Changes to a helical minibinder against a Bradyrhizobium DUF2059 protein

Target, a DUF2059 domain-containing protein from an unclassified Bradyrhizobium (possibly one domain of it): MKHRCRYVVVASAIWLTAAAPPSARAQATSQESLAAAKELVSVMHMNDQATALLPIVLKNLRPTIVQGRAEVALQYDALIPKFTQAFQGRVSEFSDAIAVIYARNFSADDLRTMAEFYRTPTGQRVLQKLPSVTQESSIAGQKFGQALGEEIRKQMVDELRKKGLDL

Starting binder: MKKLSKKEKKKAKKIRKKLEKIFEKIFKKLFKLKVGFYVNGQFSPQMVASAIEELKEIIKKMN

Co-folded model of the target and the binder:
Amino acid sequence: MKHRCRYVVVASAIWLTAAAPPSARAQATSQESLAAAKELVSVMHMNDQATALLPIVLKNLRPTIVQGRAEVALQYDALIPKFTQAFQGRVSEFSDAIAVIYARNFSADDLRTMAEFYRTPTGQRVLQKLPSVTQESSIAGQKFGQALGEEIRKQMVDELRKKGLDL
Amino acid sequence: MKKLSKKEKKKAKKIRKKLEKIFEKIFKKLFKLKVGFYVNGQFSPQMVASAIEELKEIIKKMN
């Protein structure tokens, strides 16, 4: 009886700790999760927004680049289609990379639920307004942090004066 | 349709190489802005205007 208990414990512990299959991690980025993530990225209009931005920037920068020089203007305008195509390709690569990141971090069911929300009129308004809300929140946070830092500094100076230390 | 002299072709190539470097700076700046903005919809007009002004300063220094 005593000897059988020793053998069972030793053998079970050794063999049960021998292997964790590496393929269990790979299932977090399944074909199902990746397809759902690509759908989500599409609903968020990431490619369309980047494509619309470039012409605006190029139009606004043209006077600074060209500076009234006719030969520069000719070459600048001739390069626009090539550069636009290259930019669109890089945005597409970025969008694919983002889909992989989503697929690693969320289940397919979560990603479909997110895409379903963003398809709603409310979801689209969130996508449109969130950048401004985030920017306003950041500005408010900066102002709050500055005011708090000044209050703490004043309290430190007052505390040192009470102890006879003048700064 | 215009036939360019050898000298004009060399000047055009030099201009194109400089413009390609400017476009690379523009692309890099816009892509970094894009990475910080993950929400679809529209870029904030202020973020776009700020990026344009920064690019203007970069372009002036390249000249």
């Amino acid at each position: 009886m005593k000897h059988r208990c020793r053998y069972v414990v030793v053998a079970s512990a050794i063999w049960l700790t021998a292997a964790a299959p590496p393929s269990a991690r790979a299932q977090a980025t399944s074909q199902e999760s990746l397809a759902a993530a690509k759908e989500l990225v599409s609903v968020m209009h990431m490619n369309d927004q980047a494509t619309a931005l470039l012409p605006i920037v190029l139009k606004n920068l043209r006077p600074t680049i060209v500076q009234g020089r006719a030969e520069v203007a000719l070459q600048y305008d001739a390069l626009i289609p090539k550069f636009t195509q290259a930019f669109q390709g890089r945005v597409s690569e970025f969008s694919d990379a983002i889909a992989v990141i989503y697929a690693r971090n969320f289940s397919a069911d979560d990603l479909r639920t997110m895409a379903e929300f963003y398809r709603t009129p409310t979801g689209q308004r969130v996508l449109q307004k969130l950048p401004s809300v985030t920017q306003e929140s950041s500005i408010a946070g900066q102002k709050f942090g500055q005011a708090l830092g000044e209050e703490i500094r004043k309290q430190m100076v007052d505390e040192l004066r009470k102890k006879g230390l003048d700064l | 349709m215009k036939k360019l002299s050898k000298k004009e072709k060399k000047k055009a190539k030099k201009i194109r190489k400089k413009l390609e470097k400017i476009f690379e700076k523009i692309f890099k700046k816009l892509f970094k802005l894009k990475v910080g903005f993950y929400v679809n919809g529209q870029f904030s007009p202020q973020m776009v205007a700020s990026a344009i002004e920064e690019l203007k300063e970069i372009i002036k220094k390249m000249n």

The site is mostly helical and largely hydrophobic, running from the target's Met46 and Phe94 past Leu53 and Phe87 to Leu61 and Ile65, with charges at Glu71, Lys82 and Arg90. The binder meets it with a long first helix, a loop and a shorter second helix, and serves as the first working design. All structures and effects here are model predictions, untested by experiment.

F43V/L55F is predicted to impair binding. In the binder's loop, Phe43 rests on target Leu53, whereas the smaller valine only grazes target Gln49. On the second helix, Phe55 meets target Leu61 as leucine did. The binder also loses Glu20's salt bridge to target Lys82 and Ser44's hydrogen bond to target Gln135, so the cause is hard to isolate.

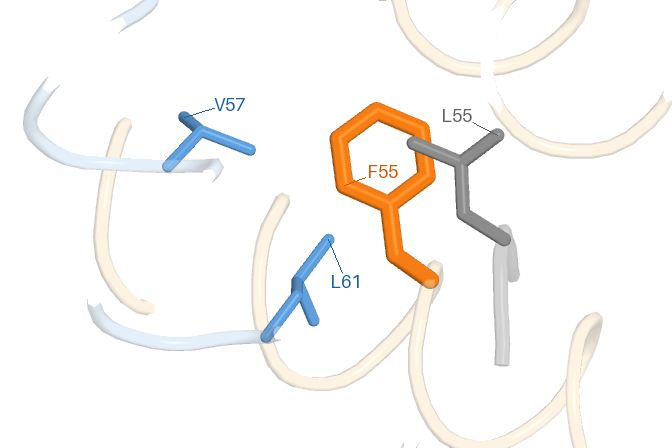
L55F beside target Val57 and Leu61, with the old side chain gray, the new one orange and target residues blue. These views use one predicted model apiece and draw its polar contacts as dashes; some don't hold up in repeat predictions, and the text doesn't count them.

F43L/Q46R is computed to be about neutral. Binder Leu43 gives up target Leu53, and binder Arg46, like the glutamine before it, only brushes target Gln135. New packing elsewhere, such as binder Tyr38 against target Ile98, may offset the losses. The working design stays.

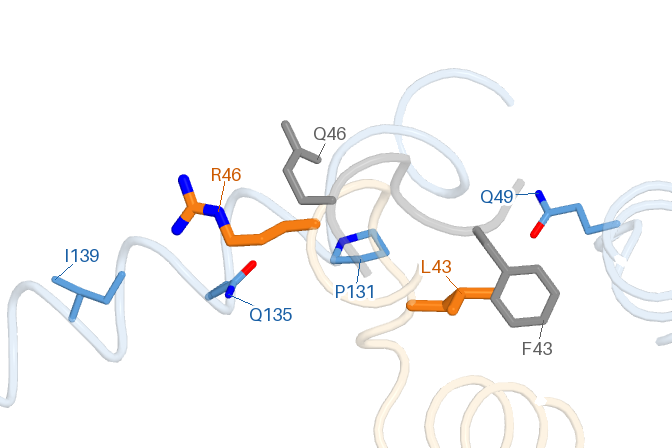
F43L/Q46R near target Gln49, Pro131, Gln135 and Ile139, with the old binder laid onto the new pose.

R16P/L19F/E20Q/N40L is far less likely to bind, by the model, which cannot place it reliably. Binder Arg16 had hydrogen-bonded to target Gln75, Leu19 had fitted against target Gln75, Tyr76 and Leu79, and Glu20 had paired with target Lys82. Proline probably disrupts the first helix, though the other changes may contribute.

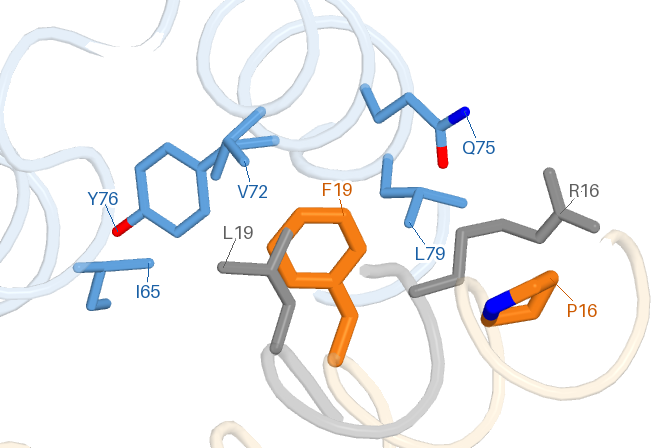
L19F and R16P with target Ile65, Val72, Gln75, Tyr76 and Leu79.

Q42Y/F43I leaves predicted binding much the same and is not kept. Binder Gln42 has no steady partner, while tyrosine reaches target Leu127, Gln128 and Pro131, and binder Ile43 retains target Leu53. Against this, the binder loses Phe37's contact with target Pro131 and Ser44's hydrogen bond.

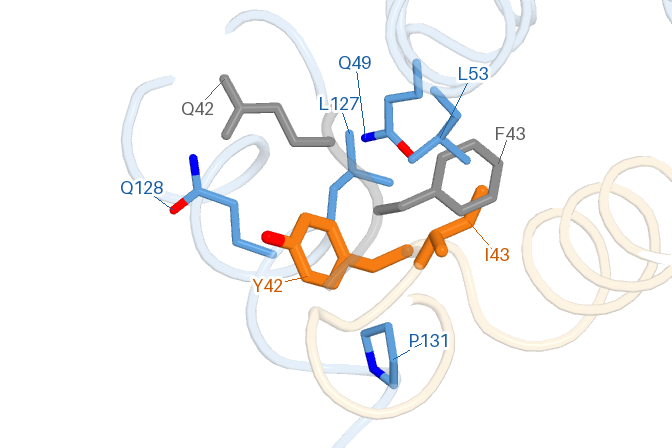
Q42Y/F43I near target Leu53, Leu127, Gln128 and Pro131, with the old binder laid onto the new pose.

R16I/F27E/K34A/Q42F is predicted to improve binding and becomes the working design. Binder Glu27 forms a salt bridge with target Arg90, which phenylalanine could only lie against, and binder Phe42 covers target Leu130, Pro131 and Thr134. Binder Ile16 and Ala34 give up hydrogen bonds but still touch target Leu79 and Phe94, respectively. Binder Tyr38 gains a backbone hydrogen bond to target Tyr102. The charge pair and the loop's new packing are plausible contributors, but neither is isolated.

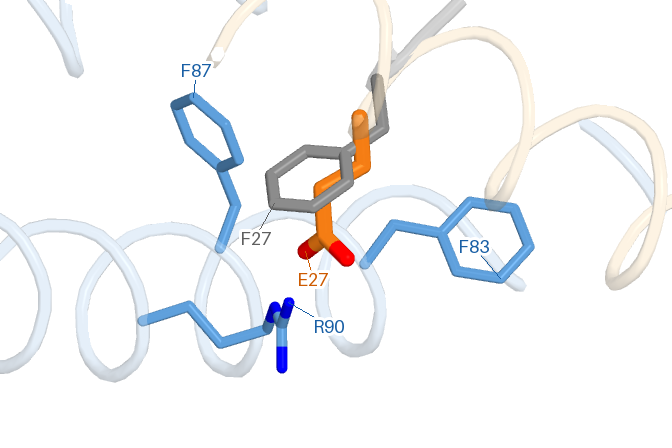
F27E with target Phe83, Phe87 and Arg90.

F31I/K56Y gives a poorer predicted binder. Binder Phe31 spans target Phe87, Arg90, Val91 and Phe94, and isoleucine falls short of Phe94. Binder Tyr56 touches target Thr64 as lysine did. Losing the aromatic contact, along with the hydrogen bond to target Tyr102, may explain the decline.

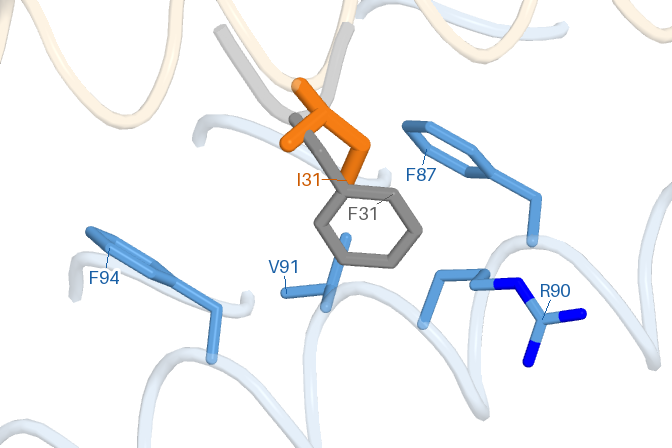
F31I with target Phe87, Arg90, Val91 and Phe94.

With K11E/F23L/Y38R/F43P, the binder is expected to be much weaker, and its pose is uncertain. Binder Lys11 had paired with target Glu71, which glutamate should repel. Binder Arg38 brings a charge to where tyrosine met target Ile98, while Leu23 and Pro43 remove the rings that touched target Phe83 and Leu53. Any of these could be costly.

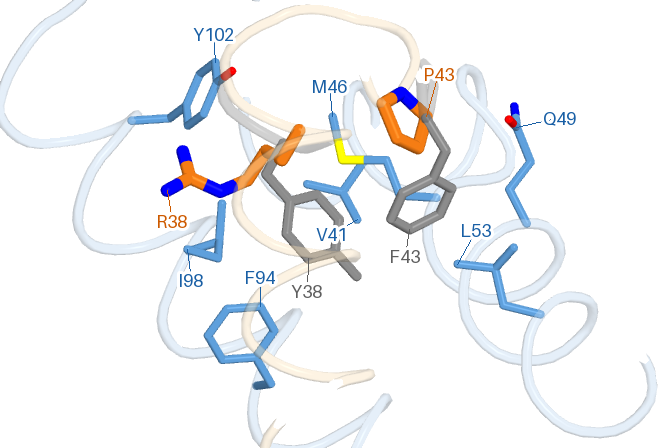
Y38R and F43P near target Met46, Leu53, Ile98 and Tyr102, with the mutant laid onto the earlier pose.

F31Y/Y38I makes little predicted difference, and the working design stands. Binder Tyr31 keeps only target Phe94 among its former partners. Binder Ile38 adds packing with target Ile101 and Tyr102 and retains the backbone hydrogen bond, which evidently does not require tyrosine. Gain and loss may cancel.

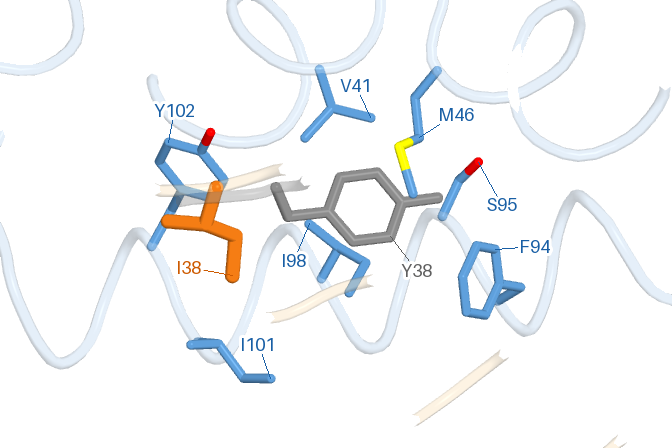
Y38I with target Phe94, Ile98, Ile101 and Tyr102.

A34L/Y38M is computed to be favorable and is carried forward. Binder Ala34 touches just target Phe94, while leucine also reaches target Met46 and Ala50. Binder Met38 lies among target Met46, Ile98 and Tyr102, with the backbone hydrogen bond intact. Together these nonpolar side chains seem to fill this greasy patch more fully.

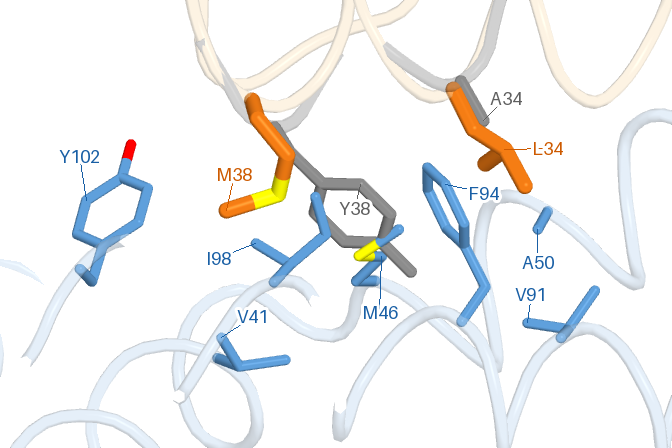
Y38M and A34L with target Met46, Ala50, Phe94, Ile98 and Tyr102.

I22F/L55Y is predicted to impair binding severely, leaving no dependable pose. Binder Ile22 had rested against target Ile65, and binder Leu55 against target Leu61. Rings may be too bulky where both binder helices meet this stretch of the target.

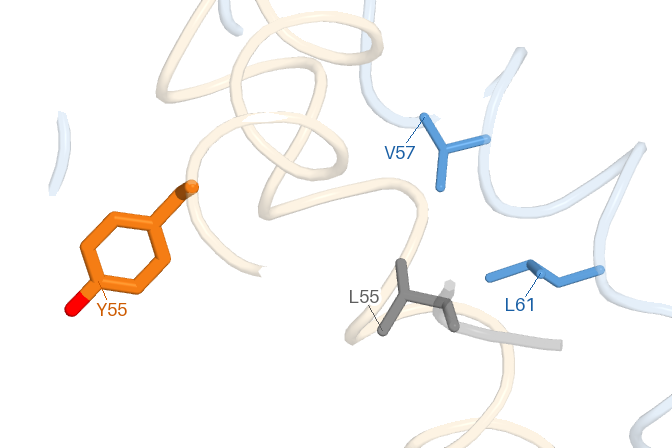
L55Y beside target Val57 and Leu61, with the mutant laid onto the earlier pose.

F23Y/I26W/M38A/F43A is also a far poorer predicted binder, with no settled placement. Binder Phe23 had nestled among target Leu58, Tyr76, Leu79 and Phe83, where a hydroxyl may be hard to bury. Tryptophan could crowd target Leu61, the partner of binder Ile26, and the alanines remove side chains that reached target Ile98 and Leu53.

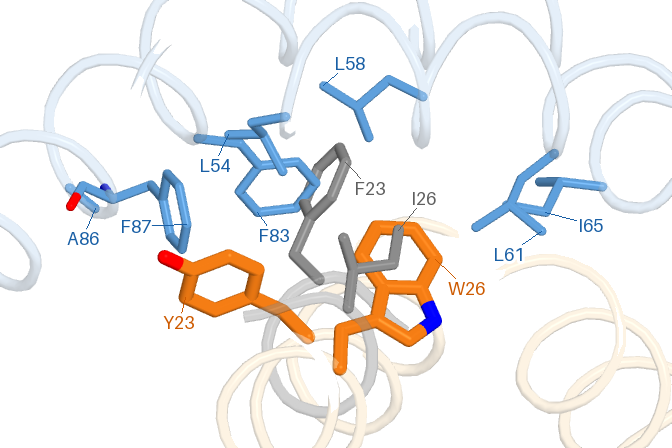
F23Y and I26W with target Leu58, Leu61, Ile65, Phe83 and Phe87.

K3G/F37Y/V39A/F43I is more likely to bind, by the model, and becomes the working design. Binder Tyr37 keeps phenylalanine's contacts with target Met46 and Gln49 and adds packing and a hydrogen bond at target Met44, the bond going to its backbone. Binder Met38 now reaches target Val41 and Met44 too. The binder's Gly3 makes no steady contact, and its Ala39 and Ile43 only skim the surface. The new hydroxyl is thus the likeliest contributor, though it is not tested alone.

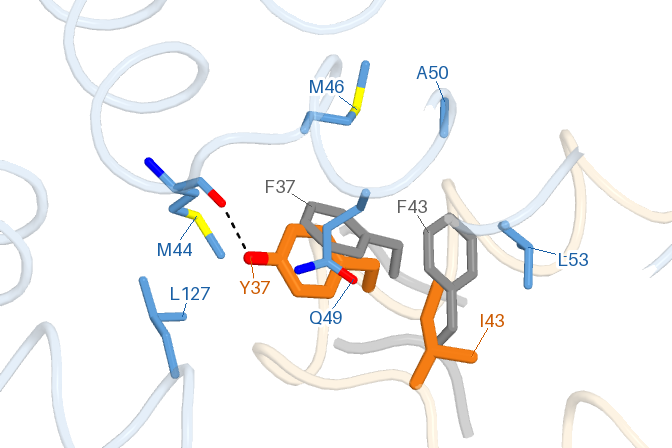
F37Y and F43I with target Met44, Met46, Gln49 and Leu53.

Y37M/M38L is computed to be unfavorable. Binder Met37 loses the hydrogen bond and holds only target Met46. Binder Leu38 touches target Phe94 and Ile98 but loses target Val41, Met44, Met46 and the bond to Tyr102. This pocket appears to suit tyrosine's hydroxyl and methionine's flexible reach.

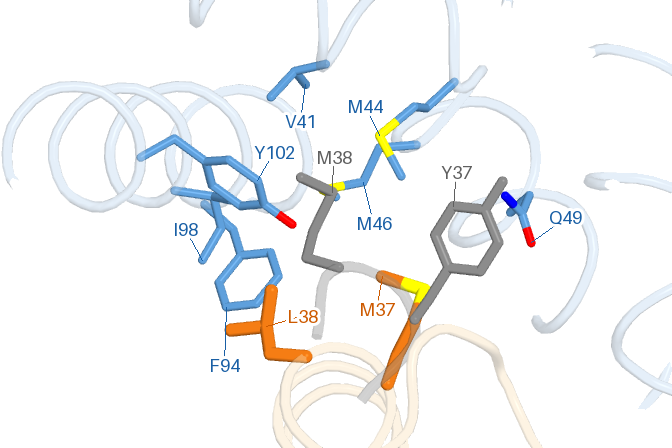
M38L and Y37M with target Val41, Met44, Met46, Ile98 and Tyr102.

For E27M/L30F, the expectation is a weaker binder. Binder Met27 adds contact with target Phe83 and Ala86 but cannot form the salt bridge to target Arg90. Binder Phe30 trades target Leu53 for Val57, and binder Leu33 loses Leu53 as well. Extra nonpolar contact, and a restored bridge to target Lys82, apparently do not repay these losses.

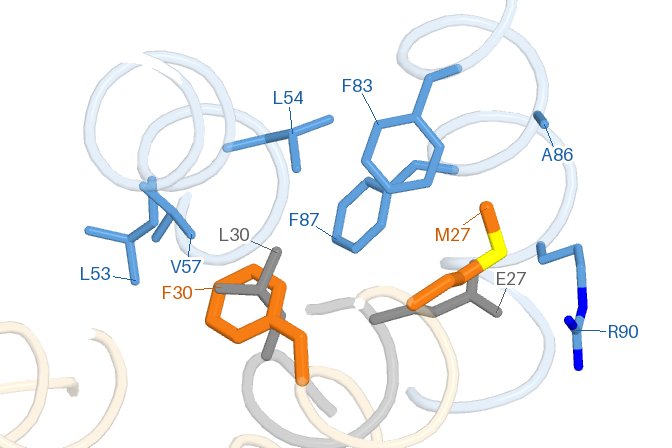
L30F and E27M with target Leu53, Val57, Phe83, Phe87 and Arg90.

E20Y/S44Y/K56S/I59F is less likely to bind, by the model. The binder's tyrosines turn marginal positions into contacts with target Leu79 and Thr134, and its Ser56 hydrogen-bonds to target Thr64. Binder Phe59 keeps target Leu61 and Ile65 but loses Thr64. The contacts do not clearly explain the decline.

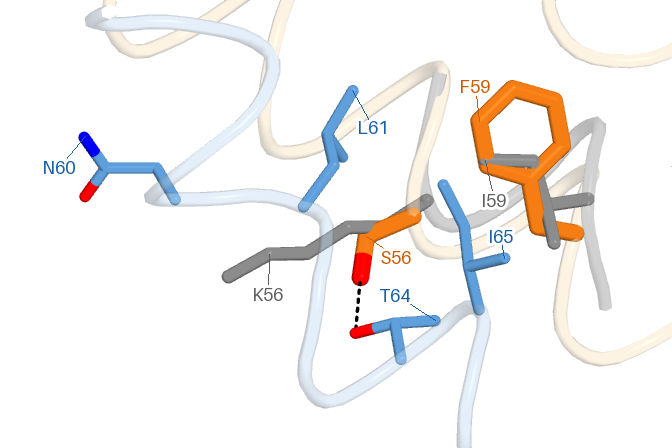
I59F and K56S with target Asn60, Leu61, Thr64 and Ile65.

E20Y/S44Y/L55S/I59W is computed to be strongly unfavorable. The tyrosines again reach the target, but binder Trp59 holds only target Ile65, and binder Ser55 offers target Leu61 a small polar side chain in place of leucine. Some first-helix packing is lost too. As the tyrosines are shared with the previous mutant, the larger drop probably stems from the second helix.

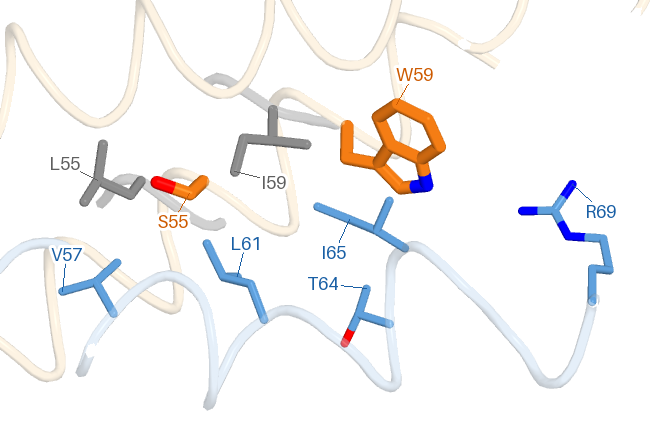
I59W and L55S with target Val57, Leu61, Thr64 and Ile65.

K11R/G41A yields a poorer predicted binder. Binder Arg11 keeps the salt bridge to target Glu71 but loses lysine's packing against it. Binder Ala41, like glycine, hardly meets the target, yet binder Pro45 loses target Gln135. The loop may need glycine's backbone freedom.

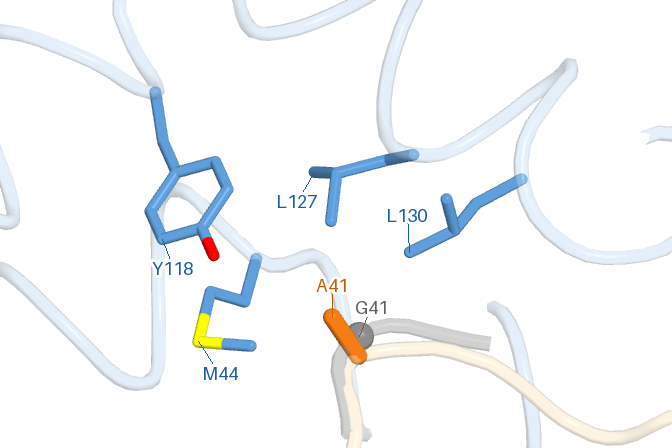
G41A with target Met44, Tyr118, Leu127 and Leu130.

A12R/L33F/G41A/I59L is expected to be a much weaker binder. Binder Arg12 gains contact with target Gln75 and binder Phe33 retains target Leu53, but binder Leu59 loses target Leu61. Binder Tyr37 and Met38 both lose packing with target Met44, and Met38 with Val41, perhaps because Ala41 shifts the adjoining loop. The working design is unchanged.

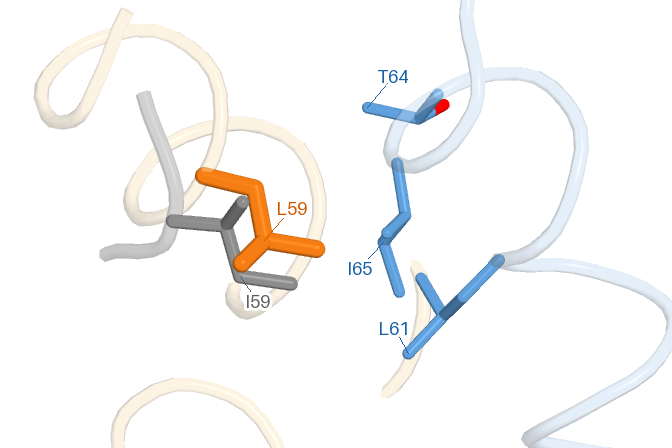
I59L with target Leu61, Thr64 and Ile65.

The best design combines R16I/F27E/K34A/Q42F, A34L/Y38M and K3G/F37Y/V39A/F43I. It is a far better predicted binder than the start, with a confidently modelled interface.

Final binder: MKGLSKKEKKKAKKIIKKLEKIFEKIEKKLFKLLVGYMANGFISPQMVASAIEELKEIIKKMN

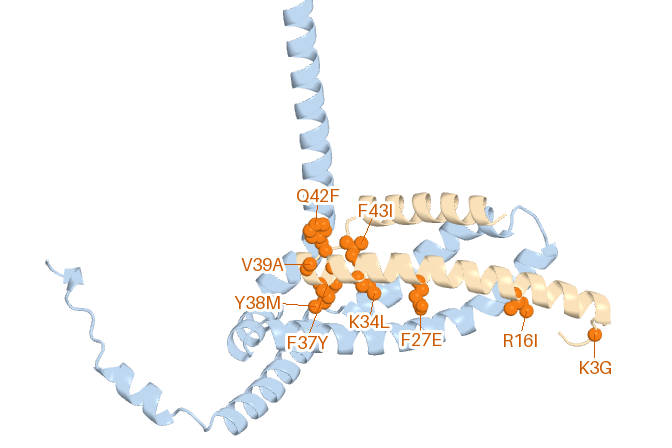
The final complex, with the target pale blue, the binder pale orange and side chains that differ from the start as orange spheres.

The predictions favor a continuous nonpolar face on the binder's first helix: leucine at 19, 30 and 34, isoleucine at 22 and 26, and phenylalanine at 23 and 31. At its far end they favor Tyr37 and Met38 around target Met44 and Met46, followed by a loop with Gly41 and with Phe42 against target Pro131. Binder Lys11 and Glu27 supply opposite charges for target Glu71 and Arg90, and Leu55 and Ile59 cover target Leu61 from the second helix. Binder position 43 tolerates several large nonpolar residues.

Since every mutant carries several changes, the cautions are inferences. The predictions argue against proline within the first helix, rings at binder positions 22, 26, 55 and 59, a charged or tiny side chain at 38, alanine at 41, and giving up either salt bridge. Added bulk looks most useful where it fills a gap without displacing existing contacts.